# Side-chain substitutions in an antibody Fv against a NIPSNAP family protein

This site asks a binder to satisfy two kinds of chemistry at once. Its helices offer aromatic and aliphatic surfaces to be covered, while the neighbouring strands and loops expose histidines, carboxylates and backbone groups that need polar partners. The target is a NIPSNAP family protein from Oscillospiraceae, possibly a single domain of it. Nothing was assayed: all structures and effects on binding are model predictions.

Target sequence: MYELRIYHINPGKLDLVVQRFEQHTFHIFERLGIQVVDFWVDCSGDDTLYYIVKWADKAEMDEKWGLFVDDAEWKAAYADSEKDGETVHTIENHLMERLAGAPQNWA

Starting Fv: VH: EVKLVESGGGLVKPGGSLKLSCAASGFYILQTEMSWVRQTPEKRLEWVVSIDQLGLQRYLDSVKGRFTVSRDNARNILYLQMTSLRSEDTAMYFCARLPLDLNDDDDDPNVWGAGTSVTVSS VL: DVLMTQTPLSLPVSLGDQASISCRSSQTLLYSNGDTYLDWFLQKPGQSPKLLIYKASNRYSGVPDRFSGSGSGTDFTLKISRVEAEDLGVYYCFQSQQTPYTFGGGTKLEIK

A model of the two together, with the target as the first chain:
């Protein structure tokens, strides 16, 4: 099972959000066993970040996101990144399955 | 069935406290932004607070420092702790999943509870 | 803060009439991602608000096609092509382009 997450980022805050991912979020995901497929930023100049997470099932997804939002390092990093205003406007999340028979073209 | 059920409202004196609860069923509140919205006796709707998928909390300025949103993800319950209540906080309080993350192909529920009444009166 | 101004405050109609409700925002509701964060709700007596239209023009699931939303930027319109008795109540526009999220003052649709 896969989850597409789309962060609609407030104007001027994309670099701050990217820094937060690089300095904290990637490590927190690894520590909690949250398996990300990859991360992307929008090419068109929209302040939008995309990533896909691989989940065994919905129970793992709900457990791991619960651990993430309650994580002390996350809470501190989030609070620091928001000291000069809100960084993320809205978040979309879409649950997905791979097409049957689709080749896996990435590692 | 997707639904939200609020509780914990009542009559309280100015300066008092109340804690509202919102039990959600049919979806996980962690996977969406959840909000408290209030409706005044004059029928004006006012967004009060939201908590999103990252735990980000956003407050209406007039309640900031007095109200605290929280959730119990295991029980799927959203809370609103209200303190230092004022007469202008008198309203019907709704727990809501607002249409903040909808798109053309999205079947995600947009749902409000029936509300719980809060009256602040001396 | 984004001020939302609805007109009219009260809209008396006969069943079968076309109805048109206006909402104006003090700032653009077009967000940098190309979406317009303007929604329409209907609140019937004794009920909580129900979503009709999201992102200015998209009908929510189960909403009859007699409801349509239009507009862009700061000027928005909700139209009801043929008013039915079940459409009576108070209509609110709502913006979520930025916090604090704000509602319009409401438009009461009622029988003449």
């Amino acid at each position: 099972m896969y989850e597409l997450r789309i962060y609609h980022i407030n104007p001027g805050k994309l670099d701050l959000v990217v820094q937060r991912f690089e300095q904290h979020t990637f490590h927190i995901f690894e520590r909690l066993g949250i398996q990300v497929v990859d991360f992307w930023v929008d090419c068109s100049g929209d302040d939008t970040l995309y990533y896909i997470v691989k989940w065994a099932d919905k129970a793992e997804m709900d457990e791991k996101w619960g651990l993430f939002v309650d994580d002390a390092e996350w809470k501190a990093a989030y609070a620091d990144s928001e000291k000069d205003g809100e960084t993320v406007h809205t978040i979309e999340n879409h649950l997905m399955e791979r097409l049957a028979g689709a080749p896996q073209n990435w590692a | 069935e997707v639904k939200l059920v609020e509780s914990g409202g009542g009559l309280v004196k100015p300066g008092g406290s109340l804690k509202l609860s919102c039990a959600a069923s049919g979806f996980y509140i962690l996977q969406t932004e959840m909000s408290w919205v209030r409706q005044t006796p004059e029928k004006r709707l006012e967004w009060v607070v939201s908590i999103d998928q990252l735990g980000l909390q956003r407050y209406l300025d007039s309640v900031k420092g007095r109200f605290t949103v929280s959730r119990d993800n295991a029980r799927n319950i959203l809370y609103l702790q209200m303190t230092s209540l004022r007469s202008e906080d008198t309203a019907m309080y709704f727990c809501a999943r607002l249409p903040l993350d909808l798109n053309d192909d999205d079947d995600d529920p947009n749902v409000w509870g029936a509300g719980t009444s809060v009256t602040v009166s001396s | 803060d984004v001020l939302m101004t609805q007109t009219p405050l009260s809209l008396p109609v006969s069943l079968g009439d076309q109805a048109s409700i206006s909402c104006r925002s003090s700032q653009t509701l077009l967000y940098s991602n190309g979406d317009t964060y303007l929604d329409w709700f209907l609140q019937k007596p004794g009920q909580s608000p129900k979503l009709l239209i999201y992102k200015a023009s998209n009908r929510y699931s189960g909403v009859p096609d007699r409801f349509s939303g239009s507009g862009s930027g700061t000027d928005f319109t909700l139209k009801i092509s043929r008013v039915e008795a079940e459409d009576l109540g108070v209509y609110y526009c709502f913006q979520s382009q930025q916090t604090p999220y704000t509602f319009g003052g409401g438009t009461k649709l009622e029988i003449k």

Heavy- and light-chain residues carry the prefixes H: and L:, and target residues carry none. Numbering is sequential along each chain, not by an antibody scheme. Each mutant is compared with its parent sequence, the best design up to that point.

## 1. H:D52A

H:D52, in CDR-H2, has no stable contact with the target. Introducing H:D52A gives a large decline in predicted binding, and the parent sequence is kept. The mutant cannot be placed reliably on the target. Direct contacts do not explain this, though the aspartate may help hold its loop in shape.

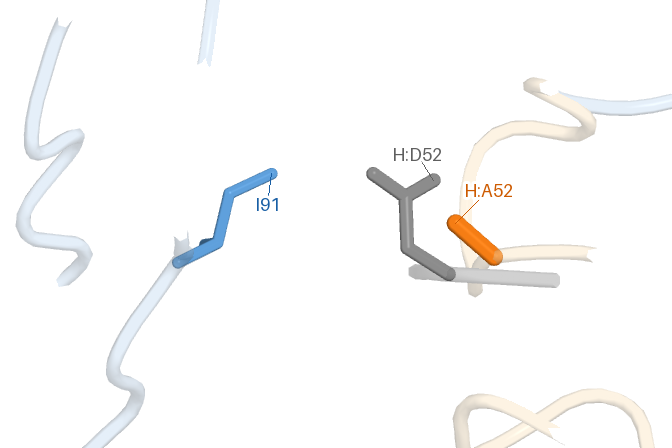
H:D52A near target I91, with the old side chain in gray, the new one in orange and the target in blue. Dashes in these pictures mark polar contacts in a single prediction; some don't hold up in repeat predictions, and the text doesn't count them.

## 2. H:Y28W + H:L54H + L:T99D

H:Y28 in CDR-H1 rests against K58 and D62. H:L54 in CDR-H2 contacts Y7, W74 and I91, and its backbone hydrogen-bonds to W74. L:T99 in CDR-L3 hydrogen-bonds to E86.

Applied to the parent sequence, these substitutions strongly disfavor predicted binding and are dropped. No dependable binding geometry emerges. A polar imidazole in a hydrophobic patch and a carboxylate beside E86 are both plausible liabilities, but neither is tested alone.

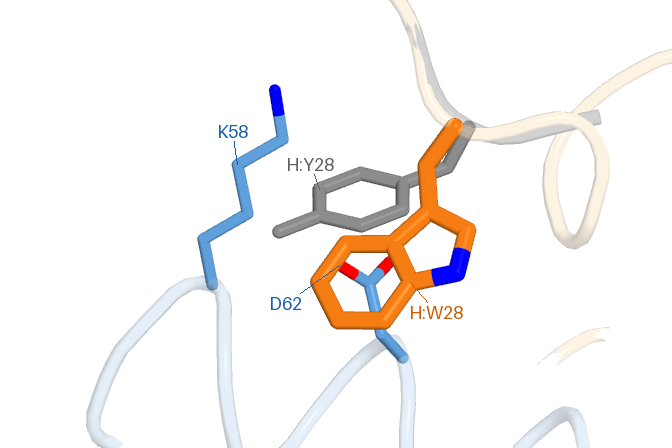
H:Y28W, laid onto the parent's pose, beside target K58 and D62.

## 3. L:N33S

L:N33, in CDR-L1, only grazes H8 and D46. Under L:N33S, the modelled interaction is essentially unaffected, so the parent stands. The shorter serine has no persistent contact, suggesting that the asparagine contributes little here.

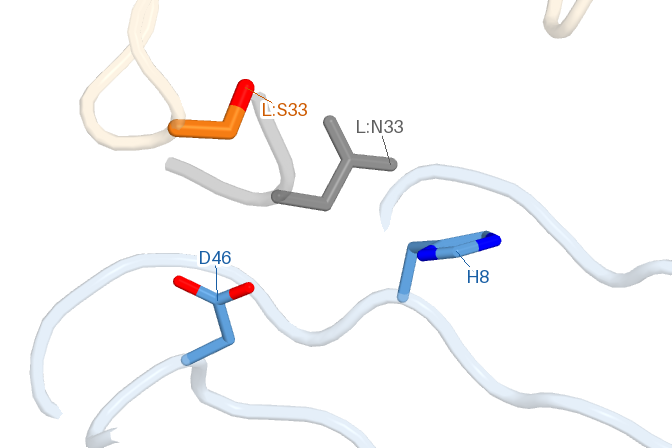
L:N33S near target H8 and D46.

## 4. H:L56G

H:L56, in CDR-H2, lies against the helix residue Y78. Introducing H:L56G produces a large improvement in predicted binding, and this mutant becomes the parent sequence.

Glycine only brushes Y78, and the H:Q31 contact with M61 and the H:Q53 hydrogen bond to N93 disappear. H:L54, however, now reaches Y78. Removing bulk and freeing the backbone may let the loop settle better against the helix.

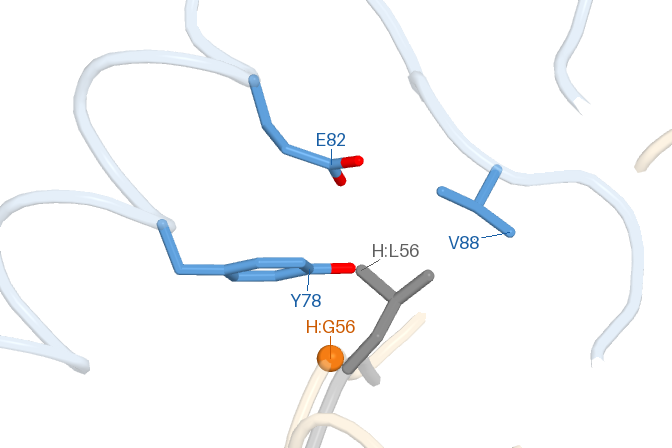
H:L56G with target Y78, E82 and V88.

## 5. H:L54P

H:L54 now nestles among Y7, W74, Y78 and I91, with its backbone bonded to W74. Applied to the parent, H:L54P strongly disfavors computed binding and is discarded.

Proline preserves the backbone hydrogen bond and the contacts with W74 and I91, but reaches neither Y7 nor Y78. Leucine's length and branched tip probably fill this aromatic pocket in a way the compact ring cannot.

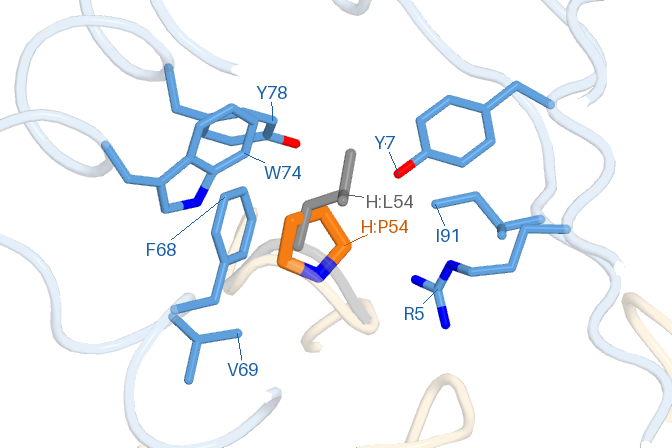
H:L54P among target Y7, W74, Y78 and I91.

## 6. H:L30F + H:L54F + L:T99P

H:L30 in CDR-H1 covers the helix residues W65 and V69, H:L54 occupies the aromatic pocket, and L:T99 bonds to E86. Under this triple substitution, the interaction is predicted to be heavily disfavored, and the parent is retained.

The model finds no trustworthy arrangement of the complex. Phenylalanine may be too bulky for either leucine site, and proline lacks a hydroxyl for E86, but these effects cannot be separated.

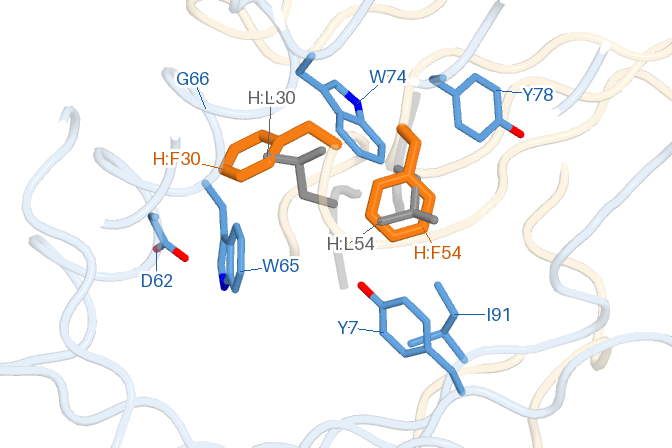
H:L54F and H:L30F with target Y7, W65, W74, Y78 and I91.

## 7. H:G55L

H:G55, in CDR-H2, makes glancing contact with V69. Introducing H:G55L brings a decline in predicted binding, so glycine stays.

The leucine contacts V69, W74, K75 and Y78, but the backbone hydrogen bond between H:L54 and W74 is lost. The added side chain probably displaces the turn, costing more than the extra burial returns.

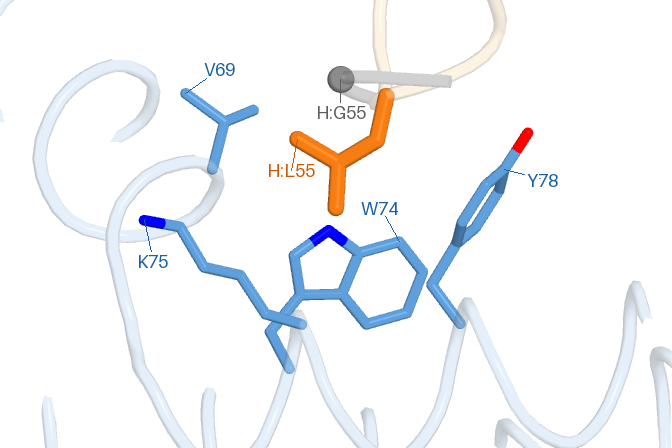
H:G55L against target V69, W74, K75 and Y78.

## 8. H:Q53F + H:G56M + L:Y37K

H:Q53 in CDR-H2 lies against the strand residue I91 and hydrogen-bonds to its backbone. H:G56 skims Y78, and L:Y37 in CDR-L1 leans on H89. Applied to the parent, the set sharply disfavors predicted binding and is not kept.

The mutant's position on the target is uncertain. It removes a hydrogen-bonding amide, restores bulk at H:56 and replaces an aromatic contact with a charge, any of which could contribute.

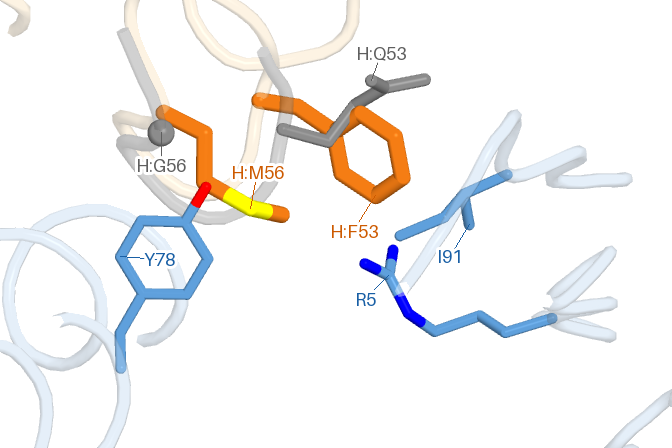
H:Q53F and H:G56M near target R5, Y78 and I91.

## 9. L:N33S

This substitution recurs in the H:L56G background, where L:N33 lightly touches H8. Under L:N33S, computed binding is again about the same, and the parent is unchanged.

Serine grazes H8 and D46, while a hydrogen bond appears elsewhere between H:D52 and Y78. Either small polar residue seems acceptable at this edge of the interface.

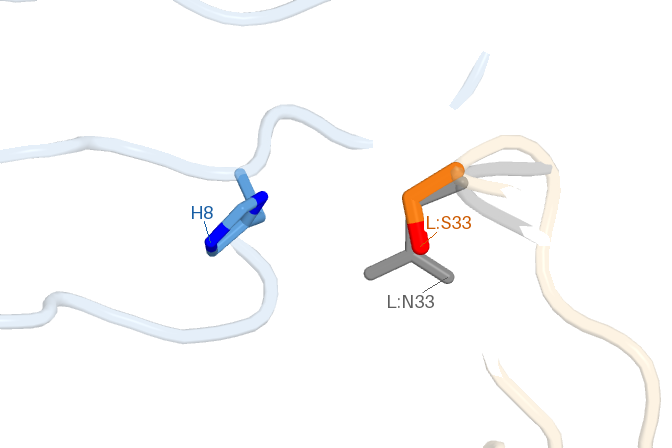
L:N33S beside target H8.

## 10. H:Y28F + H:L54G + L:Y37F

H:Y28 contacts D62, H:L54 sits in the aromatic pocket, and L:Y37 contacts H89. Introducing the three substitutions causes a large fall in predicted binding, and none is carried forward.

Both phenylalanines keep their partners, and H:Q31 gains a hydrogen bond to N93. H:G54 retains the backbone bond to W74 but loses the packing against Y7, W74, Y78 and I91. The emptied pocket is the likeliest cause, consistent with H:L54P, although this mutant does not isolate it.

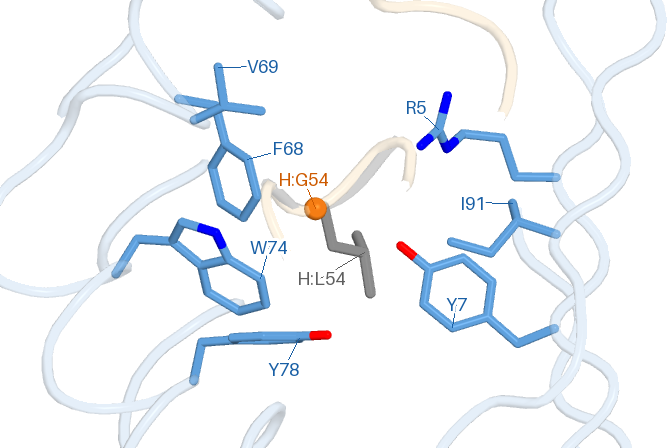
H:L54G among target Y7, W74, Y78 and I91.

## 11. H:N103L

H:N103, in CDR-H3, hydrogen-bonds to the strand residue E92. Applied to the parent, H:N103L is roughly binding-neutral in the model and is not adopted. Leucine lies across E92 and H94, so van der Waals contact may offset the lost hydrogen bond.

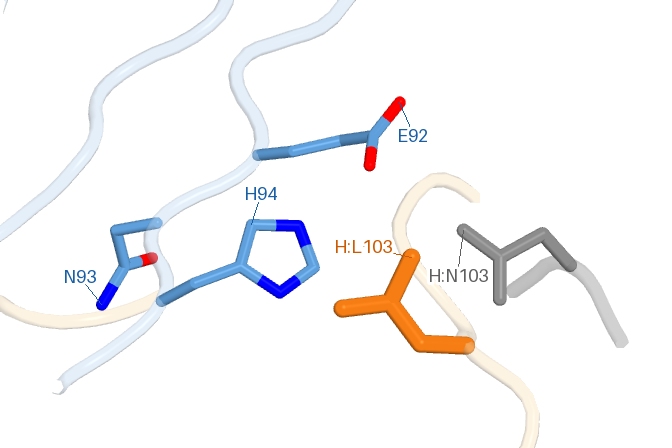
H:N103L over target E92, N93 and H94.

## 12. L:S32I

L:S32, in CDR-L1, is in marginal contact with I9 and D46. Under L:S32I, the predicted interaction is little affected, and serine is retained.

Isoleucine skims I9, G45, D46 and D47, and H:Q53 regains its hydrogen bond to N93. This acidic loop probably offers a hydrophobic side chain little to bury against.

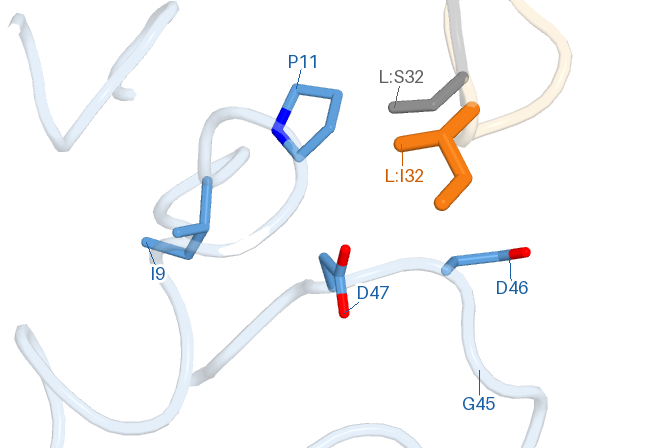
L:S32I near target I9, G45, D46 and D47.

## 13. H:Y28H

H:Y28 rests on the helix residue D62. Introducing H:Y28H yields an improvement in predicted binding, and the mutant becomes the parent sequence.

Histidine contacts the same residue, so the contacts leave the gain unexplained. A smaller, more polar ring may suit the carboxylate better. Tryptophan and phenylalanine appear here only in combined mutants, which cannot test that idea.

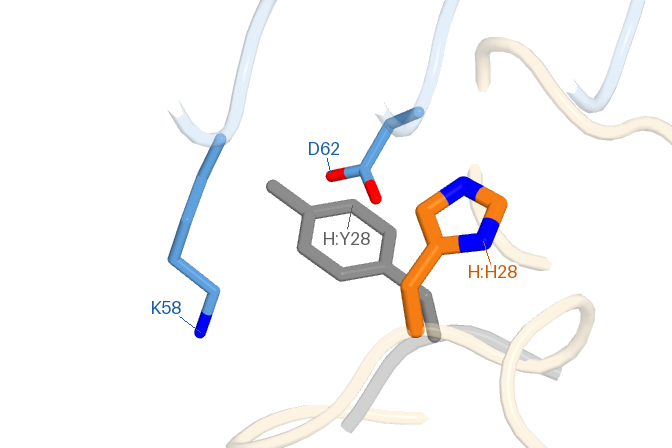
H:Y28H beside target K58 and D62.

## 14. H:D101E + L:Y31F + L:T99S

H:D101 in CDR-H3 lies against E92. L:Y31 in CDR-L1 contacts H89 and hydrogen-bonds to N10 and the I9 backbone, while L:T99 bonds to E86. Applied to the parent, the combination favors predicted binding and is carried forward.

H:E101 contacts T90 instead of E92, and H:L100 joins it there. L:F31 gives up the tyrosine's hydrogen bonds and settles against H8, P11 and H89. L:S99 keeps the bond to E86. Reduced carboxylate repulsion and better ring packing are both plausible, but no single substitution can be credited.

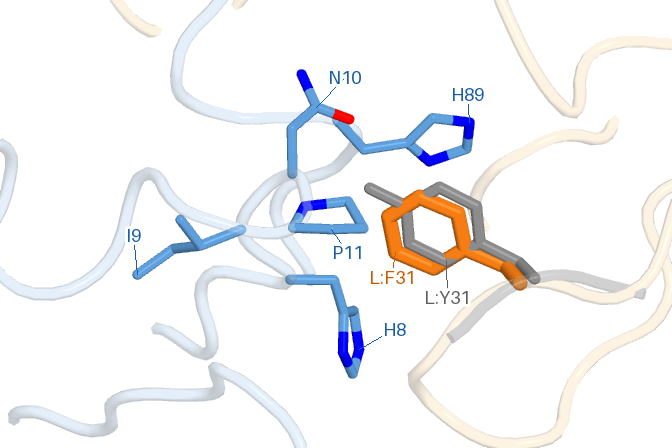
L:Y31F among target H8, I9, N10, P11 and H89.

## Final design

The best design carries H:Y28H + H:L56G + H:D101E + L:Y31F + L:T99S. It is predicted to bind far better than the starting Fv, and its interface is modelled with confidence.

Final Fv: VH: EVKLVESGGGLVKPGGSLKLSCAASGFHILQTEMSWVRQTPEKRLEWVVSIDQLGGQRYLDSVKGRFTVSRDNARNILYLQMTSLRSEDTAMYFCARLPLELNDDDDDPNVWGAGTSVTVSS VL: DVLMTQTPLSLPVSLGDQASISCRSSQTLLFSNGDTYLDWFLQKPGQSPKLLIYKASNRYSGVPDRFSGSGSGTDFTLKISRVEAEDLGVYYCFQSQQSPYTFGGGTKLEIK

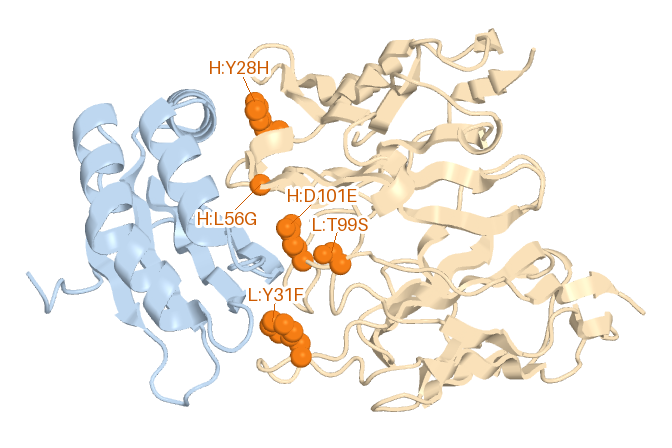
The whole final complex, with the target in pale blue, the binder in pale orange and the side chains that differ from the start as orange spheres.

## What the target wants from a binder

The predictions favor a precisely fitted CDR-H2: leucine at H:54 among Y7, W74, Y78 and I91, its backbone bonded to W74, followed by glycines at H:55 and H:56. They also favor keeping H:D52, despite its lack of steady contact, and histidine over tyrosine at H:28 beside D62.

Other contacts persist in the best model without being tested individually. H:L30 covers W65 and V69, and H:Q53 bonds to the I91 backbone. H:R58 forms a salt bridge with E86 and bonds to the V88 backbone, while a hydroxyl at L:99 also engages E86. Aromatic rings at L:31 and L:37 contact H89, which accepts or donates hydrogen bonds with the backbones of L:S96 and L:Q97. H:L100 and H:E101 meet T90.

L:32, L:33 and H:103 tolerate the substitutions tried, without predicted gain. The changes to avoid are shortening H:54, adding bulk at H:55 or H:56, and replacing H:D52 with alanine. Extra contacts alone do not ensure better predicted binding at this site.